# Editing a Minibinder Against Thioredoxin

The target is bacterial thioredoxin.

Target sequence: MADNMITLTDADFETQVLKSEKLTLVDFWAAWCGPCRALGVVLEDVAKTHEKQVKVGKMNVDEQPNTPAKYGVTTIPTLLLVKNGAVVDQIIGLVPKARIEEAIAKHA

Starting minibinder: DNYIPFAFFVRREIDGRRYTYIYNYERRADSDDPDDYELFEVSYLDENGNRYRRRPKPGEKPPQ

Here is the predicted structure of the unmutated complex.
Amino acid sequence: MADNMITLTDADFETQVLKSEKLTLVDFWAAWCGPCRALGVVLEDVAKTHEKQVKVGKMNVDEQPNTPAKYGVTTIPTLLLVKNGAVVDQIIGLVPKARIEEAIAKHA
Amino acid sequence: DNYIPFAFFVRREIDGRRYTYIYNYERRADSDDPDDYELFEVSYLDENGNRYRRRPKPGEKPPQ
């Protein structure tokens, strides 16, 4: 796993995401979701290219039930953008990289 | 070309067995209408992770 991409769990979401001062992209995914895998490849590049601006984490909705429920995540892939403990933006679906970069620029 | 796929999922427990129902949608990237999306596949995962796919029925929507 890349230094700037992390696997998130219900147990560490607060520490890794909510307490982070850095803008964090939270990727909700599942193994059965083809578009989720494609977005994951895009996010690997985003995490490297924007290392100074953003932290990227992935959360498997099949293995981690509580956080998706808390944030009302019923569609995947879903990206939540979190800064200073608050959701500042949301992107649903396999969007182009440019859309993700636009959101980073807006909130970083 | 300009379609954005996403899936709505619902978990159900029937007789102690867990199922995941998956509603595969796509929307136009260039549409201003937040409700402009179409269901193109329905599937479910049984308790063993086997996936079963079908075409949507006319007017089908996820369960409430």
């Amino acid at each position: 796993m890349a230094d700037n991409m992390i696997t998130l769990t219900d147990a560490d979401f607060e520490t890794q995401v909510l307490k982070s001062e850095k803008l964090t992209l939270v990727d909700f995914w599942a193994a059965w979701c083809g578009p989720c895998r494609a977005l994951g490849v895009v996010l690997e590049d985003v995490a490297k290219t924007h290392e100074k601006q953003v932290k990227v984490g992935k959360m498997n909705v099949d293995e981690q039930p509580n956080t998706p429920a808390k944030y009302g995540v019923t569609t995947i892939p879903t990206l939540l953008l979190v800064k200073n403990g608050a959701v500042v933006d949301q992107i649903i679906g396999l969007v182009p990289k440019a859309r993700i970069e636009e959101a980073i620029a807006k909130h970083a | 070309d300009n379609y954005i796929p996403f899936a709505f999922f619902v978990r159900r427990e029937i007789d102690g067995r867990r199922y995941t129902y998956i509603y595969n949608y796509e929307r136009r990237a260039d549409s201003d209408d937040p409700d402009d999306y179409e269901l193109f596949e329905v599937s479910y995962l049984d308790e063993n992770g086997n996936r079963y796919r079908r075409r949507p029925k006319p007017g089908e929507k996820p369960p409430q």

All structures and binding effects here are computed predictions, not measurements.

## Step 1: Phe6Leu

Problem: Does the Phe6Leu variant lose affinity for the target?

Solution: Yes, predicted affinity falls, so the starting design stays. In the binder's first strand, Phe6 rests against target Thr75 and Ile92. Leucine keeps both contacts, but binder Ile4 parts from target Leu94 and Val95, and binder Pro5 loses its backbone hydrogen bond to Leu94. A branched side chain in place of the flat ring may unsettle the neighbouring stretch of strand.

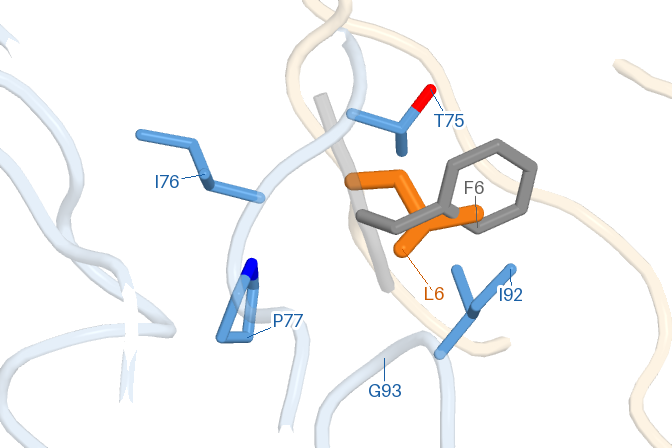
Phe6Leu, with the old side chain in gray, the new one in orange and target residues, including Thr75 and Ile92, in blue. In every panel, a dashed line is a polar contact in that particular model; the text follows the consensus of the predictions, so the two can differ.

## Step 2: Phe6Ser

Problem: Is Phe6Ser a good idea or a bad idea for binding?

Solution: Neither, really. Predicted binding holds about steady, and the edit is not kept. Serine only grazes the target. Target Thr75 loses contact with binder Phe8 and Phe9 but meets binder Tyr25, while Phe9 reaches target Val73. The ring at position 6 appears dispensable, perhaps because a small replacement lets other contacts rearrange.

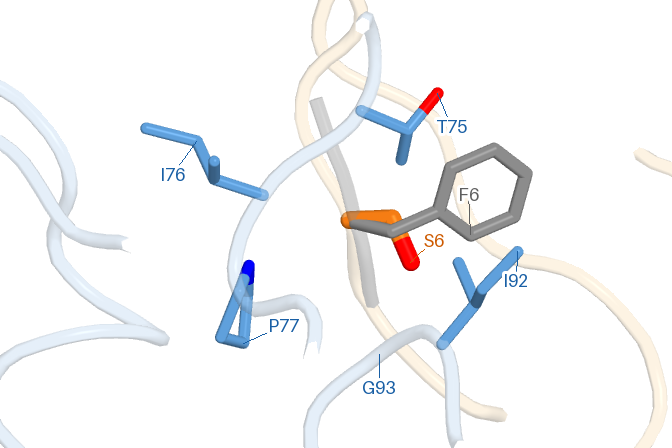
Phe6Ser beside target Thr75, Ile76, Ile92 and Gly93.

## Step 3: Phe6Ile

Problem: In which direction, if any, does Phe6Ile move binding?

Solution: Downward: predicted binding deteriorates sharply, and Phe6 stays. The variant cannot be placed reliably on the target, so what becomes of the contacts with target Thr75 and Ile92 is unknown. Isoleucine branches right next to the backbone, and that shape may fit poorly here despite being hydrophobic.

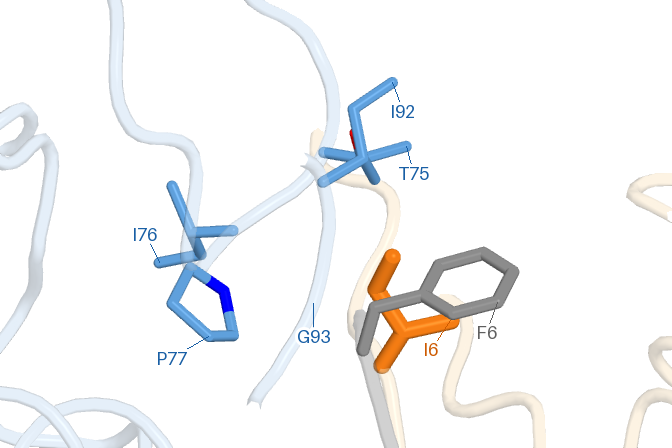
Phe6Ile with target Thr75, Pro77 and Ile92.

## Step 4: Arg51Val

Problem: If Arg51Val is the only difference from the best design so far, does binding remain the same?

Solution: Yes, it is predicted to remain about the same, and Arg51 is retained. This arginine, in the binder's fourth strand, donates a hydrogen bond to the backbone of target Trp32. Valine's side chain cannot do so and makes no lasting target contact, which suggests that the bond adds little.

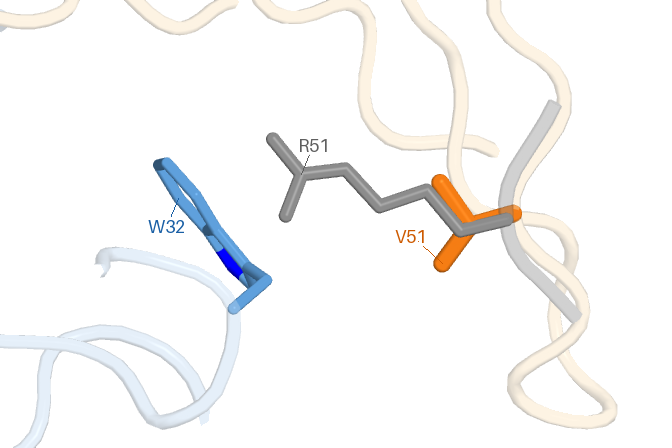
Arg51Val near target Trp32.

## Step 5: Phe9Asp

Problem: Does Phe9Asp improve binding, or is it a liability?

Solution: It is a severe liability in the prediction and is discarded. Phe9, in the first strand, nestles among target Trp32, Val61, Thr74, Thr75 and Ile76, and its backbone bonds to that of Thr74. The variant has no dependable bound structure. Aspartate probably fills little of this largely nonpolar site, and burying its charge would be costly.

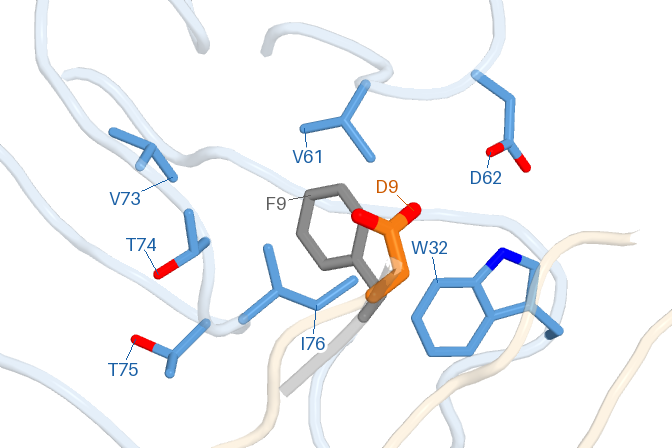
Phe9Asp overlaid on the earlier design's pose, with target Trp32, Val61, Thr74 and Ile76.

## Step 6: Pro5Phe

Problem: Suppose Pro5Phe is introduced. What happens to binding?

Solution: Predicted binding decreases, so Pro5 stays. Like the proline, phenylalanine touches target Pro35 and keeps the backbone hydrogen bond with target Leu94. However, binder Ile4 loses contact with Leu94, and binder Arg27 loses its hydrogen bond to the backbone of target Ile92. Compact, rigid proline may hold this end of the first strand in a shape that supports those contacts.

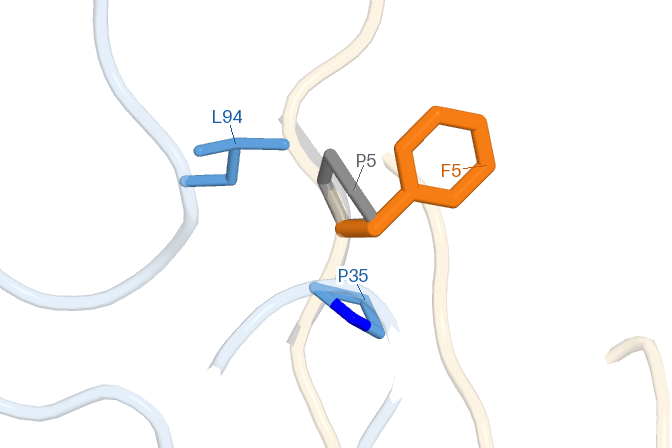
Pro5Phe beside target Pro35 and Leu94.

## Step 7: Phe6Ile/Arg11Asn/Arg51Lys

Problem: Does the Phe6Ile/Arg11Asn/Arg51Lys variant lose affinity?

Solution: Yes, much of the predicted affinity is lost, and no edit is kept. The modelled placement is too uncertain to read contacts from. Neutral asparagine cannot reproduce the salt bridge from first-strand Arg11 to target Asp62, while lysine preserves the charge at position 51. Phe6Ile alone already causes a large drop, so this step says little about the other two edits.

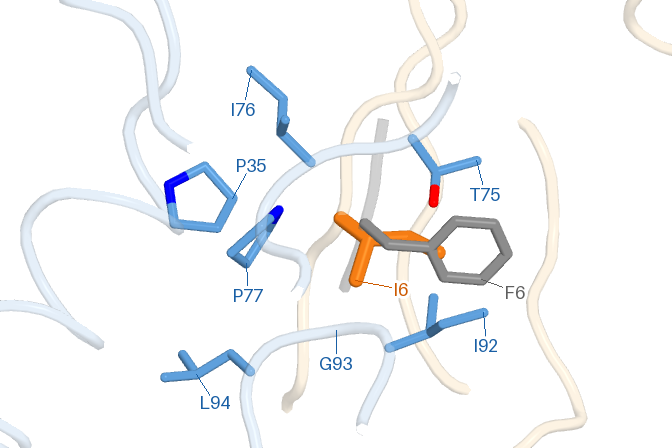
The Phe6Ile edit with target Thr75, Ile92 and Leu94.

## Step 8: Phe9Tyr

Problem: How about Phe9Tyr: good idea or bad idea for binding?

Solution: Neither. Computed binding hardly moves, and Phe9 remains. Tyrosine keeps the packing against target Trp32, Val61, Thr74 and Ile76, along with the backbone bond to Thr74. It gives up the contact with target Thr75 and adds a hydrogen bond to the backbone of target Val73. The shared aromatic ring seems to be what counts, with no net gain from the hydroxyl.

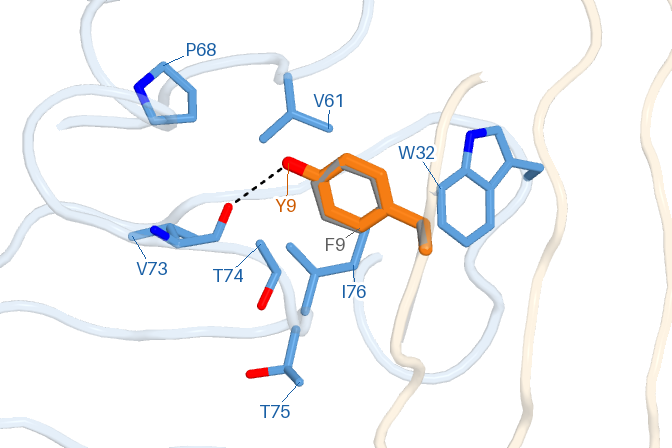
Phe9Tyr among target Trp32, Val61, Val73 and Ile76.

## Step 9: Arg11Lys/Ala29Glu/Pro62Ala

Problem: For Arg11Lys/Ala29Glu/Pro62Ala, what is the direction of any change in binding?

Solution: Upward: predicted binding improves, and all three edits pass into the best design so far. Lys11 keeps the salt bridge with target Asp62, though in this model it lacks arginine's hydrogen bond to the backbone of target Val61. In a binder loop, Ala29 has no stable contact, whereas Glu29 lies against target Pro96 and pairs with the positive charge of target Arg99. Binder position 62, also in a loop, makes no steady contact either way. The Glu29 contacts are a plausible cause, but no edit is isolated.

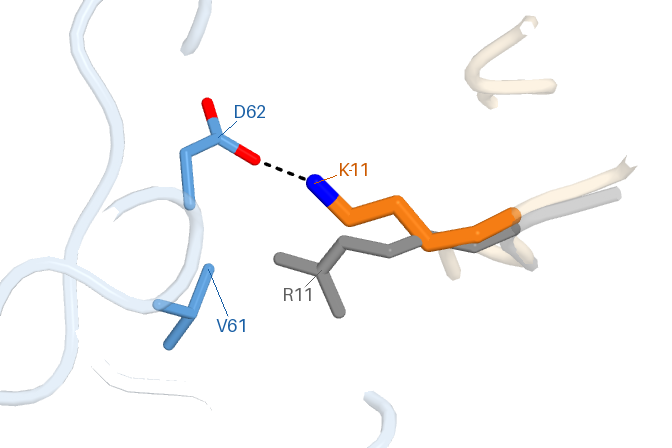
The Arg11Lys edit beside target Val61 and Asp62.

## Step 10: Pro5Met/Phe6Met/Arg27Glu

Problem: With Pro5Met/Phe6Met/Arg27Glu as the only changes to the best design so far, does binding remain the same?

Solution: No, it is predicted to fall steeply, and the edits are dropped. Met5 preserves proline's contacts, but Met6 touches target Thr75 without reaching Ile92. In the second strand, Glu27 cannot donate arginine's hydrogen bond to the Ile92 backbone. Binder Ile4 also leaves target Leu94 and Val95, and binder Phe8 leaves Thr75. The losses may add up, and none of the edits can be blamed alone.

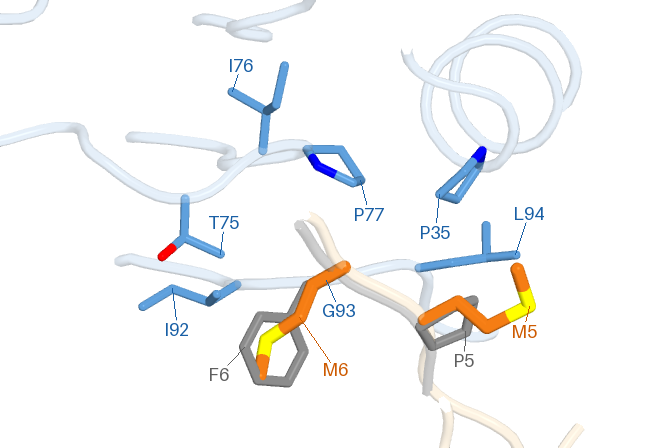
Pro5Met and Phe6Met with target Pro35, Thr75, Ile92 and Leu94.

## Step 11: Pro5Tyr/Glu29Arg/Arg51Val

Problem: Is Pro5Tyr/Glu29Arg/Arg51Val an improvement or a liability?

Solution: It is a major liability for predicted binding and is not adopted. Tyr5 keeps proline's contacts, yet binder Ile4 loses target Leu94 and Val95, and binder Thr20 loses target Trp32. Arg29 still touches target Pro96, but its reversed charge ends the salt bridge with target Arg99. Val51 gives up the bond to Trp32. Since Arg51Val alone is about neutral in the starting design, suspicion falls on the other two edits.

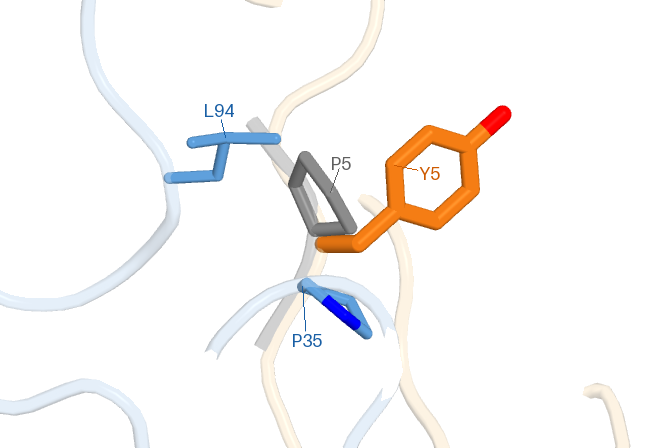
The Pro5Tyr edit next to target Pro35 and Leu94.

## Step 12: Phe6Gln/Arg27Lys/Leu45Thr

Problem: What happens to binding once Phe6Gln/Arg27Lys/Leu45Thr is introduced?

Solution: Predicted binding decreases greatly, and the edits are set aside. No trustworthy complex emerges, so only the old contacts offer clues. Glutamine puts a polar group where Phe6 meets target Thr75 and Ile92, lysine may miss Arg27's bond to the Ile92 backbone, and threonine shortens the third-strand side chain that leans on target Trp32. Their separate effects are unknown.

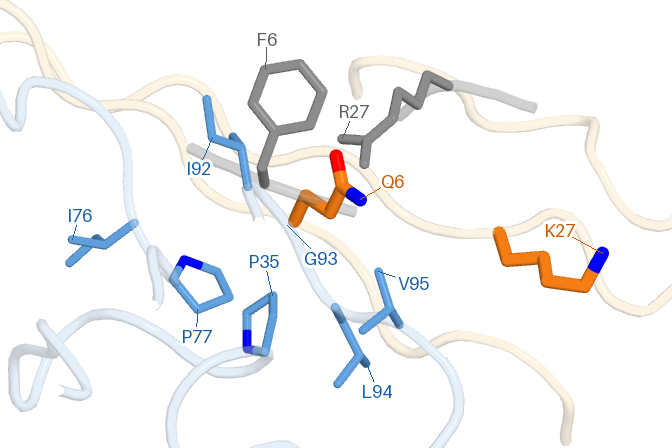
Phe6Gln and Arg27Lys with target Ile92, Gly93 and Leu94.

## Step 13: Ala7Arg/Phe8Leu/Arg51Val

Problem: Does Ala7Arg/Phe8Leu/Arg51Val cost the binder affinity?

Solution: Yes, the predicted loss is large, and the best design so far is unchanged. How this variant would sit is unresolved. In the first strand, Ala7 tucks against target Trp32 and forms a backbone hydrogen bond with target Ile76, while Phe8 covers target Thr74 and Thr75. Arginine may be too bulky for alanine's place, and leucine may cover the threonines less well. Neither is tested alone, and Arg51Val by itself changes little.

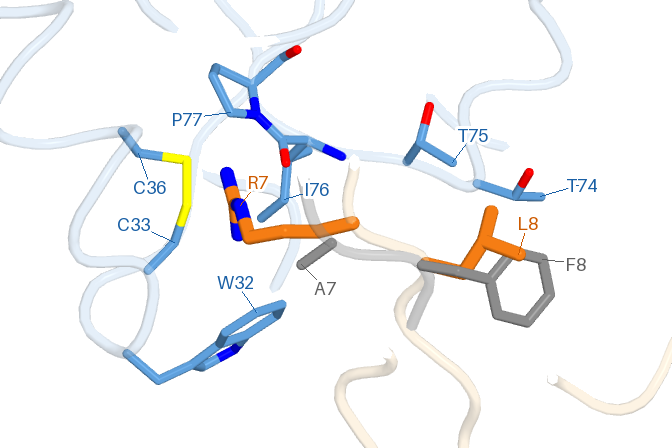
Ala7Arg and Phe8Leu overlaid on the earlier design's pose, with target Trp32, Thr74, Thr75 and Ile76.

## Step 14: Phe6Val

Problem: Good idea or bad idea for binding: Phe6Val?

Solution: Bad idea; predicted binding drops, and Phe6 is kept. Valine still touches target Thr75 and Ile92, and binder Phe9 gains target Val73. However, binder Lys11, Thr20 and Glu29 lose their respective contacts with target Asp62, Trp32 and Pro96. Leucine, isoleucine and valine all do worse here while serine is tolerated, suggesting that branched aliphatic side chains disturb how the binder sits.

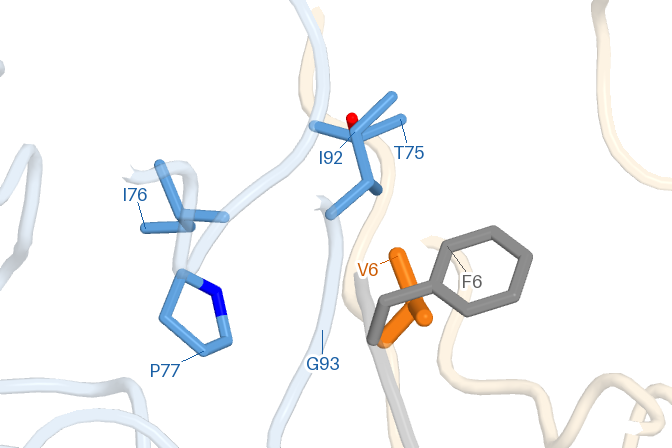
Phe6Val beside target Thr75, Ile76 and Ile92.

## Step 15: Asn24Asp

Problem: Which way, if either, does binding shift with Asn24Asp?

Solution: Upward: modelled binding improves, and the edit is carried forward. Neither residue at this second-strand position has a persistent target contact, so direct contacts do not explain the gain. Aspartate adds a negative charge with almost no change in size. It might steady the arginine-rich binder or alter longer-range electrostatics, but both ideas are conjecture.

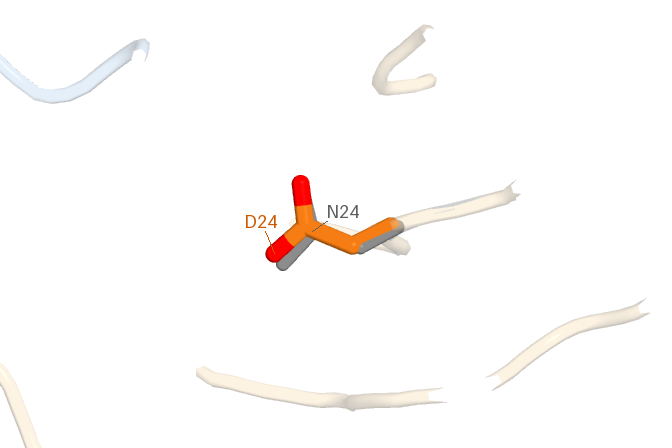
Asn24Asp, with no target residue near enough to be drawn.

## Step 16: Phe9Val

Problem: If Phe9Val alone separates a variant from the best design so far, is binding the same?

Solution: No, predicted binding is far weaker, so Phe9 stays. Valine retains the backbone bond with target Thr74 and still touches target Trp32 and Ile76, but no longer packs against Val61, Thr74 or Thr75. Binder Lys11 also loses a hydrogen bond to the Val61 backbone, which it makes in the best design so far. Together with aspartate and tyrosine, this suggests that the site needs the reach of an aromatic ring.

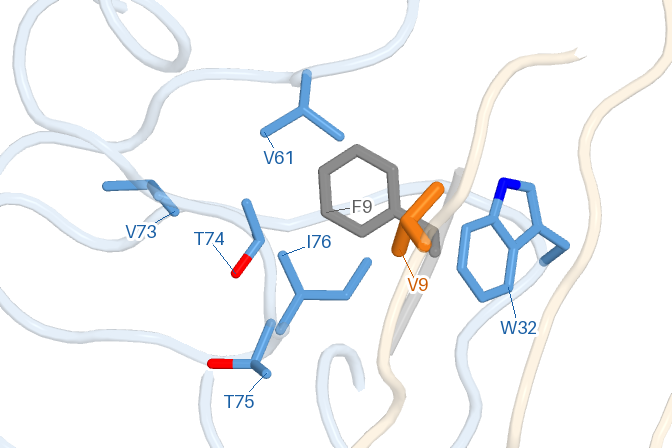
Phe9Val among target Trp32, Val61, Thr74 and Ile76.

## Step 17: Ile22Leu

Problem: Does Ile22Leu help binding, or is it a liability?

Solution: It is predicted to be a serious liability, and Ile22 remains. Both side chains reach from the second strand to rest on target Trp32, so the contacts leave the drop unexplained. Moving the branch point may spoil the close fit against the tryptophan or make the strand less stable.

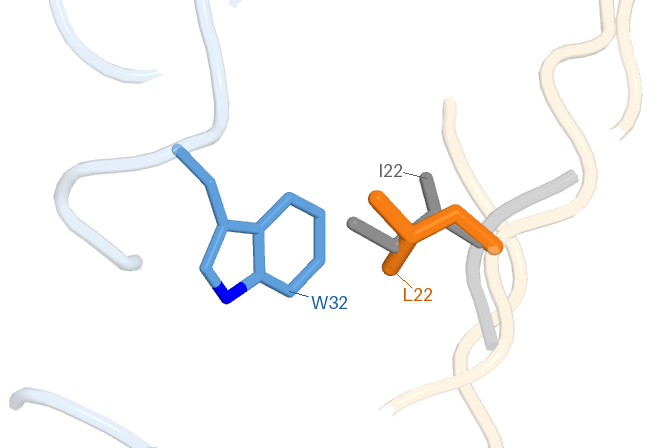
Ile22Leu against target Trp32.

## The design with Arg11Lys/Asn24Asp/Ala29Glu/Pro62Ala

The best design overall comes from step 15 and includes the edits of step 9. Its predicted binding is far better than that of the starting design, and its interface is modelled with confidence.

Final sequence: DNYIPFAFFVKREIDGRRYTYIYDYERREDSDDPDDYELFEVSYLDENGNRYRRRPKPGEKAPQ

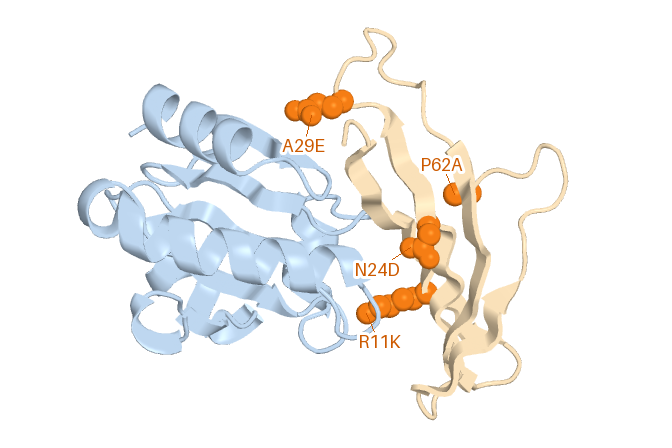
The final complex, with the target in pale blue, the binder in pale orange and the side chains that differ from the start as orange spheres.

## What this target wants from a binder

The predictions favor a strand whose backbone bonds to target Leu94, Ile76 and Thr74 through binder positions 5, 7 and 9. Position 9 does best with an aromatic ring, phenylalanine or tyrosine. Position 5 favors proline, and every larger replacement tried comes with lost packing at binder Ile4. Position 6 accepts phenylalanine or serine. Small Ala7 and aromatic Phe8 are worth keeping, though the evidence comes from a combined edit.

Around that strand, binder Thr20, Ile22 and Leu45 gather on target Trp32, and binder Arg27 bonds to the backbone of target Ile92, while binder Arg51 appears optional. The favored design has a positive side chain at position 11 facing target Asp62, glutamate at 29 and aspartate at 24. Of its four edits, only Asn24Asp has a gain shown in isolation. Glu29 still touches target Pro96 in the final model, but its salt bridge to target Arg99 is absent there.

The predictions argue against branched aliphatic side chains at position 6, a bulky ring at 5, aspartate or valine at 9, and even the seemingly mild change to leucine at 22.